The target was a DUF721 domain-containing protein from Candidatus Uhrbacteria.

Target sequence: MMHSLKDLLPDALRRGRIGREVATIKLIETFNNLAEERLPANRKQDVRAISYKDQILNVACKNNLAAHWVVSQELNLISALSRSVPEAHVLKIKPKNQVSNYDF

Starting nanobody, numbered sequentially along its chain: QVQLQESGGGLVQPGGSLRLSCAASGSSISNLIIGWYRQDPGKGRELVALILPNGDTYYAGSVKGRFTISRDNAKNTVYLEMSSLKPEDTAVYYCNAYLIVGDVVVPLFWGQGTQVTVSS

In silico complex, binder last:
């Protein structure tokens, strides 16, 4: 059934799908490094990148102060991410509030 | 619950080789993405290599051609074989794991780290 589909796809398309997973991990860890570097020690865990889809990096924020930081720093963060992960084209960093247990 | 333990670090001369191990316990790592990172004091963590469940790999440009990541599911272990070591490879090396569920990457665990020192 599905074992043949992978063999029928061009190598470039197959590599593109795999590259997305790696780019997501690089974005997440780069963002988390930037946040750790730029936030005070007691607030380093207030933001965490959790997903990347359709050029939007979603960031879990512990509270409104964390969400404000993300919004206020968005352009600087996108610039740093583009330098570190040039294969990813982040257009927006979207804060997601920690308002439900099942969001985490 | 998966726990990760790094080993194999040490002191080596420039041009030398080391093999790092990331041994997992608790449950299988066969469906996880495993990464190796390194960190110098005062700097952020640098991604060194990743290995995906399907065996595909990624390497940072600074180590490409010198380092090889591999997975042995029977031993529940991931290896980083490092060759042609340079002083700038000196760092604490960490392994970690991710689970991907749809569009969400779930960082699961980090190891404790193993020191690699490249010095004459």
């Amino acid at each position: 059934m599905m074992h043949s589909l992978k063999d029928l796809l061009p190598d470039a398309l197959r590599r593109g799908r795999i590259g997305r997973e790696v780019a997501t991990i690089k974005l997440i860890e780069t963002f988390n490094n930037l946040a750790e570097e730029r936030l005070p020690a007691n607030r380093k865990q207030d933001v965490r990148a959790i997903s990347y889809k359709d050029q939007i990096l979603n960031v879990a924020c512990k509270n409104n102060l964390a969400a404000h930081w993300v919004v206020s720093q968005e352009l600087n963060l996108i610039s740093a991410l583009s330098r570190s992960v040039p294969e990813a084209h982040v257009l927006k960093i979207k804060p997601k509030n920690q308002v439900s247990n099942y969001d985490f | 619950q998966v726990q990760l333990q790094e080993s194999g670090g040490g002191l080596v001369q420039p041009g030398g080789s080391l093999r790092l191990s990331c041994a997992a316990s608790g449950s299988s790592i066969s469906n996880l993405i495993i990464g190796w990172y390194r960190q110098d004091p005062g700097k952020g963590r640098e991604l060194v290599a990743l290995i995906l469940p399907n065996g595909d790999t990624y390497y940072a440009g600074s180590v490409k051609g010198r380092f090889t990541i591999s997975r042995d599911n029977a031993k529940n272990t991931v290896y980083l074989e490092m060759s042609s070591l340079k002083p700038e490879d000196t760092a604490v090396y960490y392994c970690n794991a991710y689970l991907i569920v749809g569009d969400v990457v779930v960082p699961l665990f980090w190891g404790q780290g193993t020191q690699v020192t490249v010095s004459s």

All structures and binding outcomes described here were predicted by computation, and none was measured in an experiment.

The first candidate carried Y98R, in the binder's CDR3, and was strongly disfavored by the calculation. Y98 had rested against I25 and E29 on a target helix and formed a hydrogen bond with E29. Arginine might seem a natural partner for that glutamate, but the complex could no longer be modelled reliably. The likely loss was tyrosine's combination of a ring to cover I25 and a hydroxyl to meet E29. The starting sequence remained the working design.

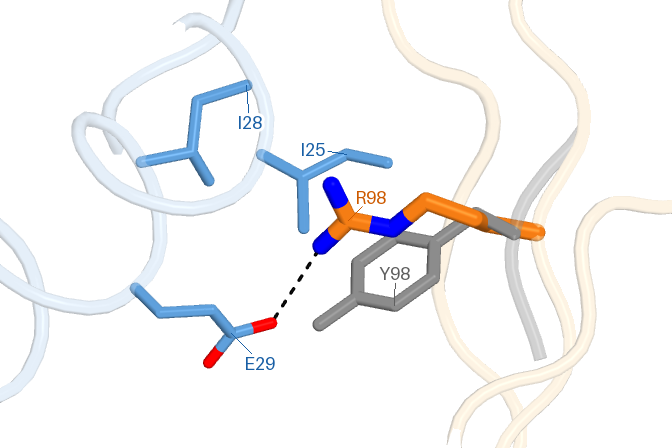
Y98R is shown with target I25, I28 and E29, with the old side chain in gray, the new one in orange and the target's residues in blue. Throughout, dashed lines are the polar contacts of just the one model drawn; the text goes by what most predictions agree on, which may be fewer bonds.

For V105I, also in CDR3, the predicted effect was positive. Valine had touched target T24 and I28, and its backbone had hydrogen-bonded to that of target I50 in a strand. Isoleucine lay along the helix instead, against E21, T24 and I25. Its extra carbon may have improved the nonpolar fit enough to outweigh losing both the backbone bond and a salt bridge from binder R45 to target E36. This candidate became the working design.

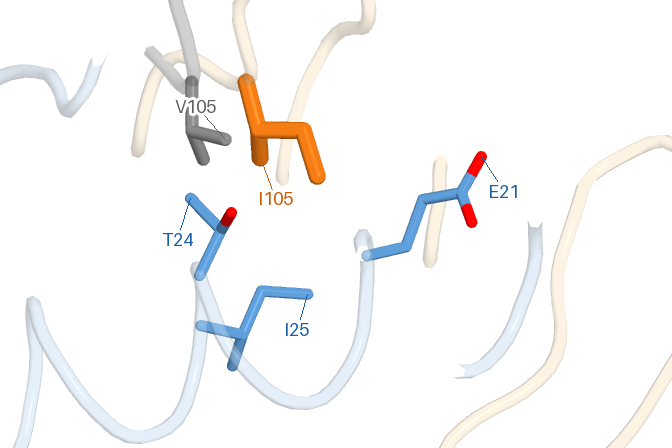
V105I is shown with target E21, T24 and I25, with the old binder superimposed on the new pose.

The next candidate combined L50N and Y58W in CDR2 with F109I in CDR3, and the calculation disfavored it heavily. Binder L50 had covered target V22 and I25, Y58 had touched V22 and hydrogen-bonded to K26, and F109 had made no lasting contact. No dependable pose emerged for the candidate. A polar amide on a hydrophobic patch and the loss of the tyrosine hydroxyl were both plausible causes, but the three changes could not be separated.

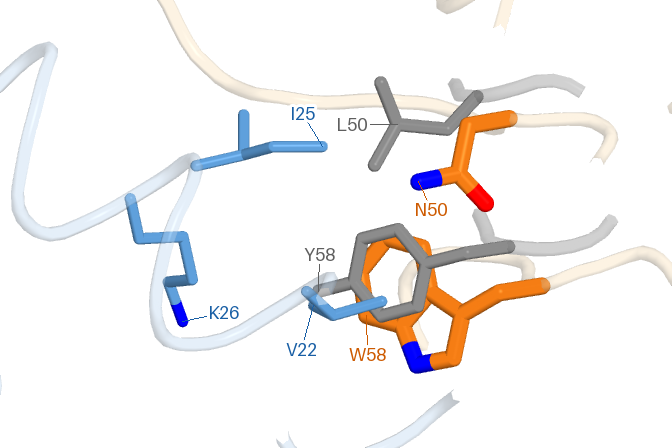
Y58W and L50N are shown with target V22, I25 and K26.

F109H, tried alone, had a negative predicted effect. Neither phenylalanine nor histidine kept steady contact with the target, so the interface offered no explanation. The phenyl ring may have helped support CDR3 from within the nanobody.

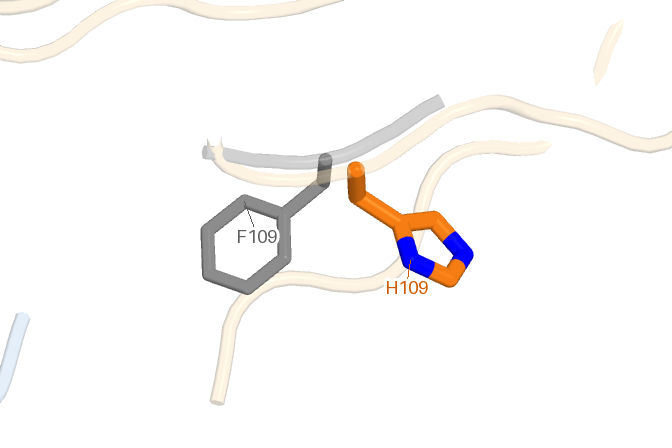
F109H is shown with the old binder superimposed on the new pose and no target residue near enough to draw.

With Y98D, the predicted effect was strongly negative. The tyrosine's contacts with target I25 and E29 gave way to a complex that could not be placed with confidence. Aspartate was probably too short to cover I25, and it would have brought a negative charge toward E29.

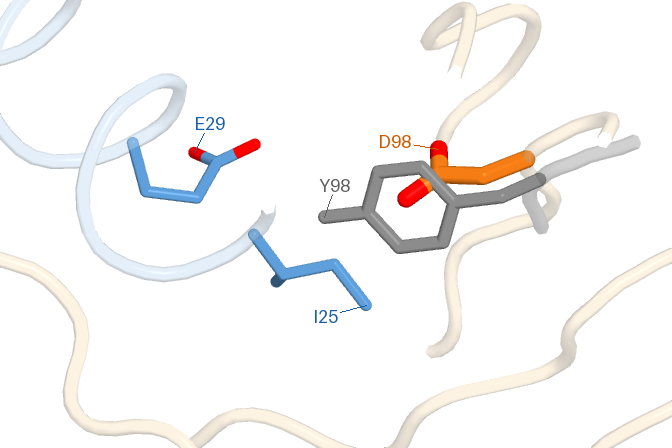
Y98D is shown with target I25 and E29.

Y98L was also disfavored by a wide margin, and again no reliable binding arrangement was found. Leucine could in principle have offered nonpolar surface to target I25, but it had neither a flat ring nor a hydrogen-bond donor for E29. Hydrophobicity alone seemed insufficient at this position.

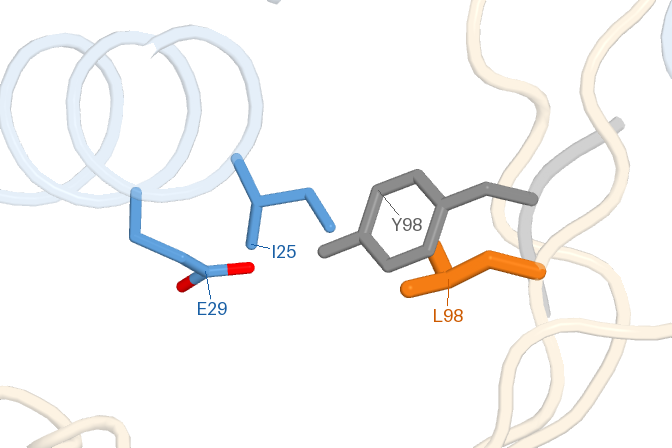
Y98L is shown with target I25 and E29.

D56V in CDR2 was then joined with Y98K and V104Q in CDR3, with a large negative predicted effect. In the working design, D56 formed a salt bridge with target R14 and touched I18, while binder V104 only grazed target S51 and K53. The candidate's pose was too uncertain to interpret. Losing Y98 could have been enough, given the earlier single changes there, although valine also removed the charge that paired with R14.

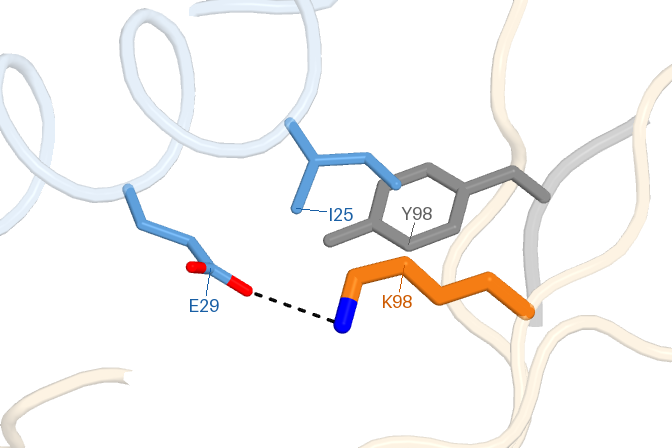
Y98K is shown with target I25 and E29.

A candidate with L52F in CDR2, plus G102D and V106I in CDR3, was favored by the calculation. L52 had touched target I18 and E21, and the larger phenylalanine kept both while reaching V22. Binder position 102 had no stable contact before or after, and position 106 continued only to brush target I50. A salt bridge from binder D103 to target K53 disappeared. Wider coverage of the helix was an appealing explanation, though this candidate alone could not assign the credit. All three changes entered the working design.

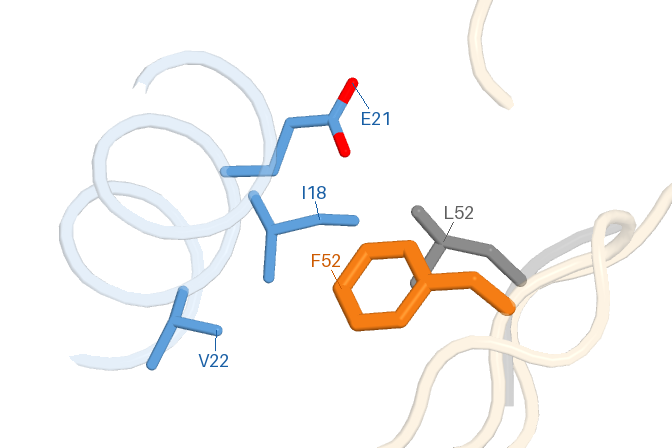
L52F is shown with target I18, E21 and V22.

The calculation strongly disfavored I105H. Histidine gave up isoleucine's contacts with target E21 and I25, kept T24, and recovered the I28 contact and the backbone bond to I50 seen with valine. Its neighbors shifted too: binder V104 met target I50, binder I106 met target Y102, and binder P107 left I28. The added contacts did not compensate, suggesting that a branched, nonpolar side chain suited this spot better than a polar ring.

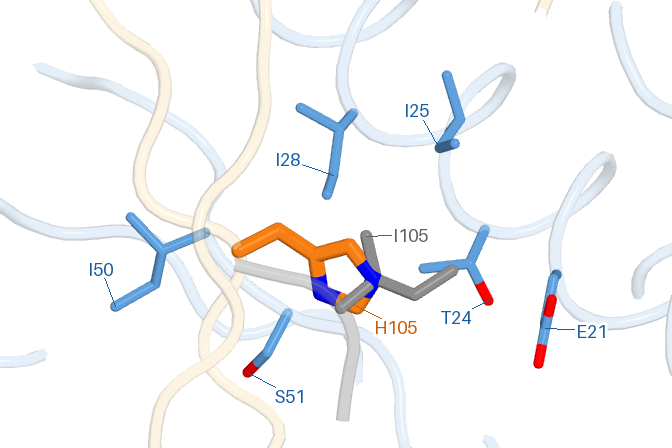
I105H is shown with target E21, T24, I25, I28, I50 and S51.

F52L restored the original leucine while retaining binder D102 and I106, and its predicted effect was negative. Position 52 still touched target I18 and E21 but no longer reached V22, and the salt bridge from binder D56 to target R14 was lost. This reversal isolated a contribution from phenylalanine, probably through fuller coverage of the hydrophobic face of the helix. F52 stayed.

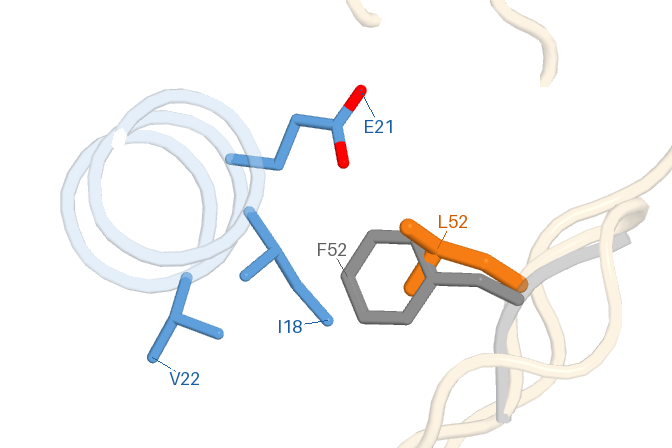
F52L is shown with target I18, E21 and V22.

L108E, in CDR3, was disfavored by the calculation. Leucine had leaned against F104, the target's last residue, whereas glutamate made no persistent contact. A charged side chain was presumably a poor partner for that aromatic ring.

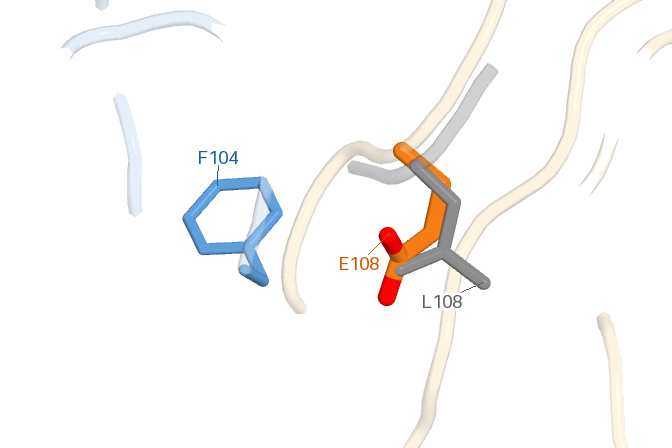
L108E is shown with target F104.

At the base of CDR3, N96I had a strongly negative predicted effect. Both asparagine and isoleucine only skimmed target E29. Elsewhere, binder W110 lost its contact with E29, while binder R45 regained its salt bridge to E36. The direct contacts explained little, but a branched, nonpolar residue here may have disturbed the way neighboring side chains met the helix.

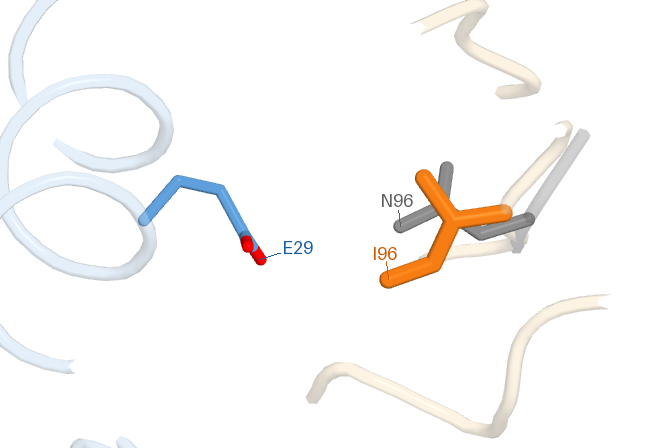
N96I is shown with target E29.

Together, N96H, I105E and L108I were heavily disfavored. H96 made only the marginal contact with target E29 that asparagine had made. E105 kept isoleucine's contacts with E21, T24 and I25, but placed a negative charge close to that of E21. I108 touched target Y102 instead of F104, and the bridge from binder R45 to target E36 returned. Charge repulsion was a plausible contributor, though the other changes could have shared the cost.

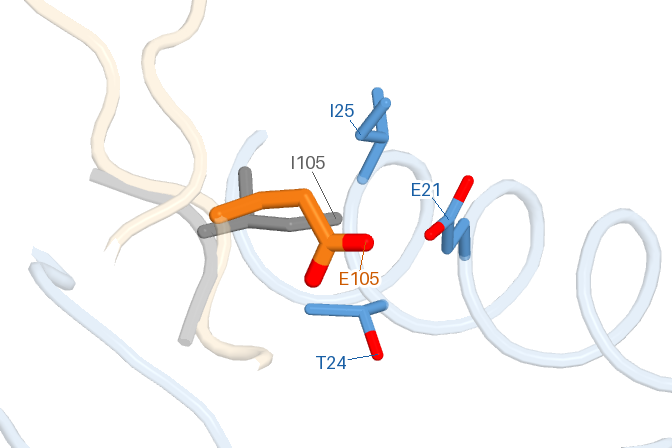
I105E is shown with target E21, T24 and I25.

For L50V with the CDR3 changes I100M and L108N, the predicted effect was negative. The shorter valine lost leucine's contacts with target V22 and I25. M100 sat more firmly against E21 than isoleucine had, and N108 still touched target F104. Binder D56 gained a salt bridge to R17 and binder I106 reached target Y102, but I33 in CDR1 left I25 and framework R45 lost its backbone hydrogen bond to target N33. Thinner coverage of V22 and I25 may have outweighed the gains, although no change was isolated.

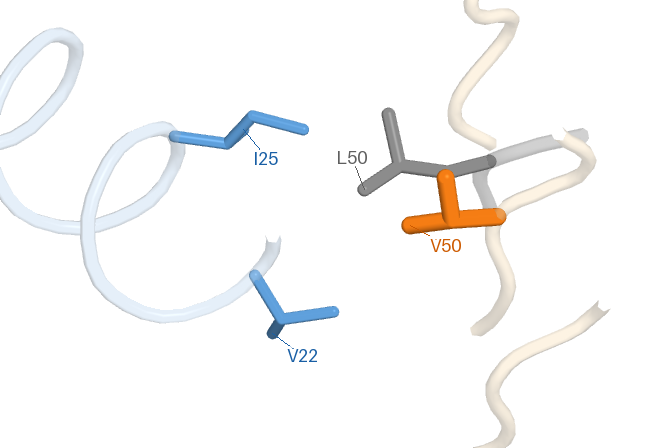
L50V is shown with target V22 and I25.

F52Y and N54E in CDR2, combined with P107M in CDR3, were disfavored by the calculation. Y52 kept target I18 and E21 and added a hydrogen bond to E21, but lost V22. Where N54 had only brushed target R14 and R17, glutamate lay against R14 and formed a salt bridge with R17. M107 lost proline's contacts with target I28 and I50, while binder I105 picked up I28. Taken together, the changes seemed to trade nonpolar contacts for polar ones of less value.

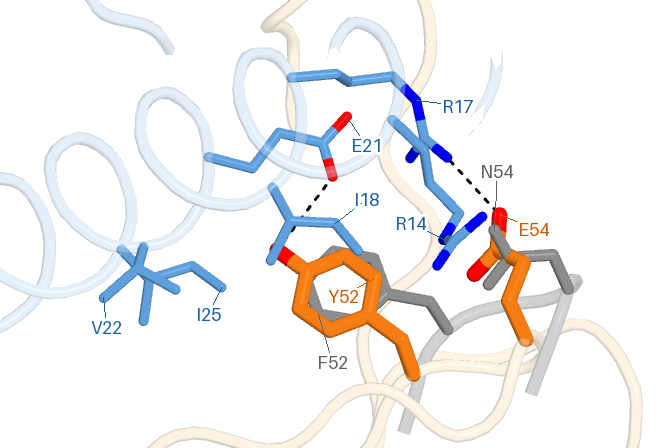
F52Y and N54E are shown with target R14, R17, I18, E21, V22 and I25.

The predicted effect of L108H was negative. Histidine touched target F104 just as leucine had, so the contacts did not account for the difference. Alongside L108E, the result suggested a preference for a nonpolar side chain here.

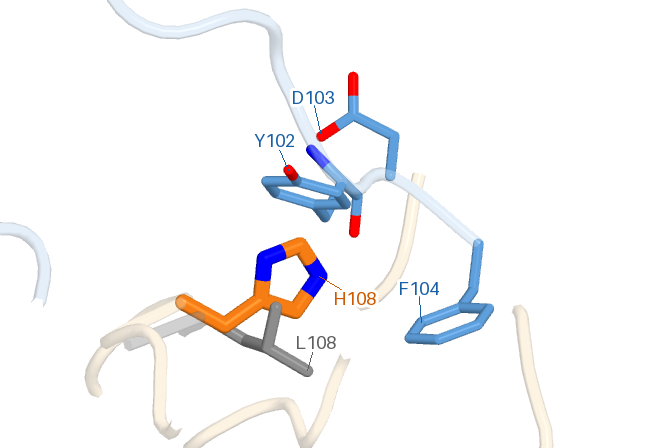
L108H is shown with target Y102, D103 and F104.

The calculation favored N54G. Asparagine had made only glancing contact with target R14 and R17, and glycine made no steady contact at all. With no new interaction to explain the gain, one possibility was that glycine's backbone freedom eased the CDR2 turn between F52 and D56. The change was carried into the working design.

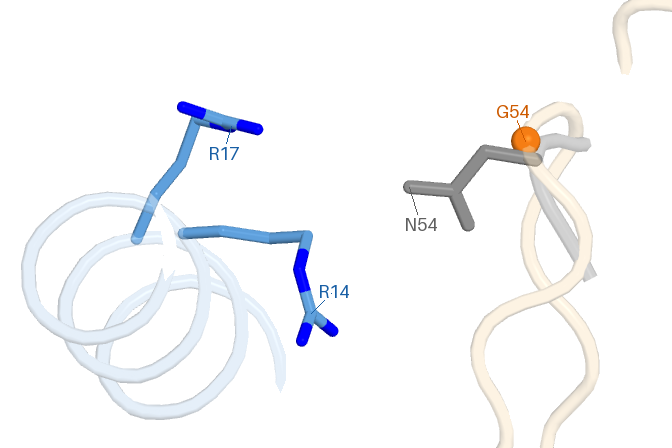
N54G is shown with target R14 and R17.

A candidate bearing Y58M, I100W and D102G had a large negative predicted effect. M58 still touched target V22 but lost tyrosine's contact and hydrogen bond with K26. W100 lay against E21 and hydrogen-bonded to it, where isoleucine had hardly reached, and G102 gave up a faint contact with target K53. Binder D103 recovered its salt bridge to K53, and D56 drew closer to R14. Losing the grip on K26 was a plausible cause, but the bulky tryptophan or the more flexible loop could also have contributed.

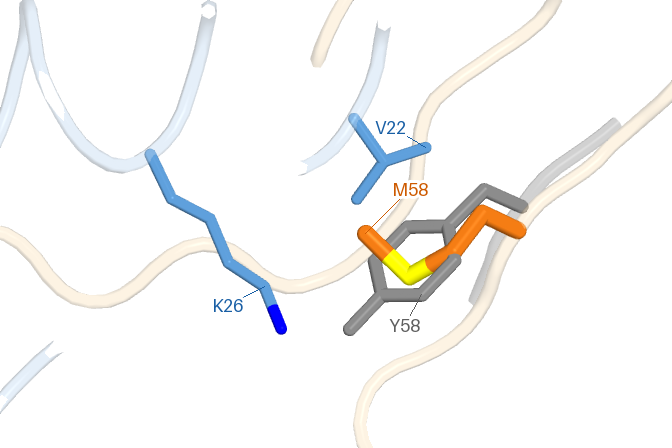
Y58M is shown with target V22 and K26.

The best design overall was therefore the one reached with N54G, carrying L52F, N54G, G102D, V105I and V106I. The calculation favored it strongly over the start, and its interface was modelled with confidence.

Final sequence: QVQLQESGGGLVQPGGSLRLSCAASGSSISNLIIGWYRQDPGKGRELVALIFPGGDTYYAGSVKGRFTISRDNAKNTVYLEMSSLKPEDTAVYYCNAYLIVDDVIIPLFWGQGTQVTVSS

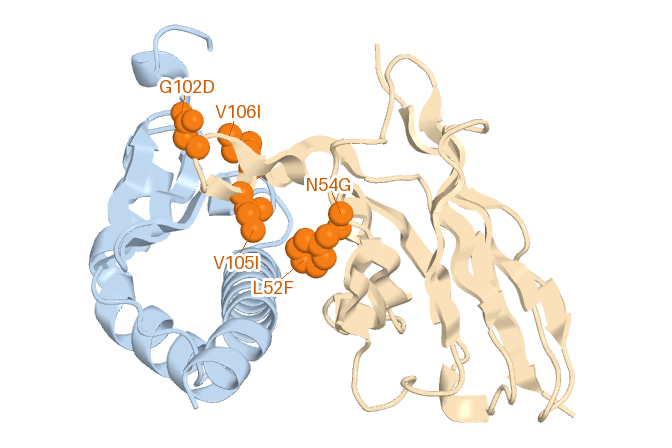
The whole final complex is shown with the target in pale blue, the binder in pale orange and the side chains that differ from the start as orange spheres.

Against this target, the predictions favored close coverage of the helix face formed by I18, V22, I25 and I28, with polar partners along its edges. On the binder, that meant a tyrosine at 98 spanning target I25 and E29, a phenylalanine at 52 reaching from I18 to V22, and an isoleucine at 105 beside E21, T24 and I25. Single changes also supported glycine at 54 and keeping N96, L108 and F109, though contacts explained these less well.

Other binder positions were supported by the modelled structure or by combined changes only. I33, L50 and P107 supplied nonpolar surface, D56 paired with target R14, and Y58 hydrogen-bonded to K26. From the framework, L47 met target K26, Y37 and W110 met E29, and R45 made a backbone hydrogen bond to N33. D102 and I106 were carried along without proven benefit.

The predictions argued against replacing Y98, shrinking F52, putting polar or charged side chains at 105 or 108, and uncovering target V22 and I25. Extra salt bridges and hydrogen bonds repeatedly appeared in disfavored candidates, so they were a poor guide to predicted affinity when the fit along the helix was disturbed.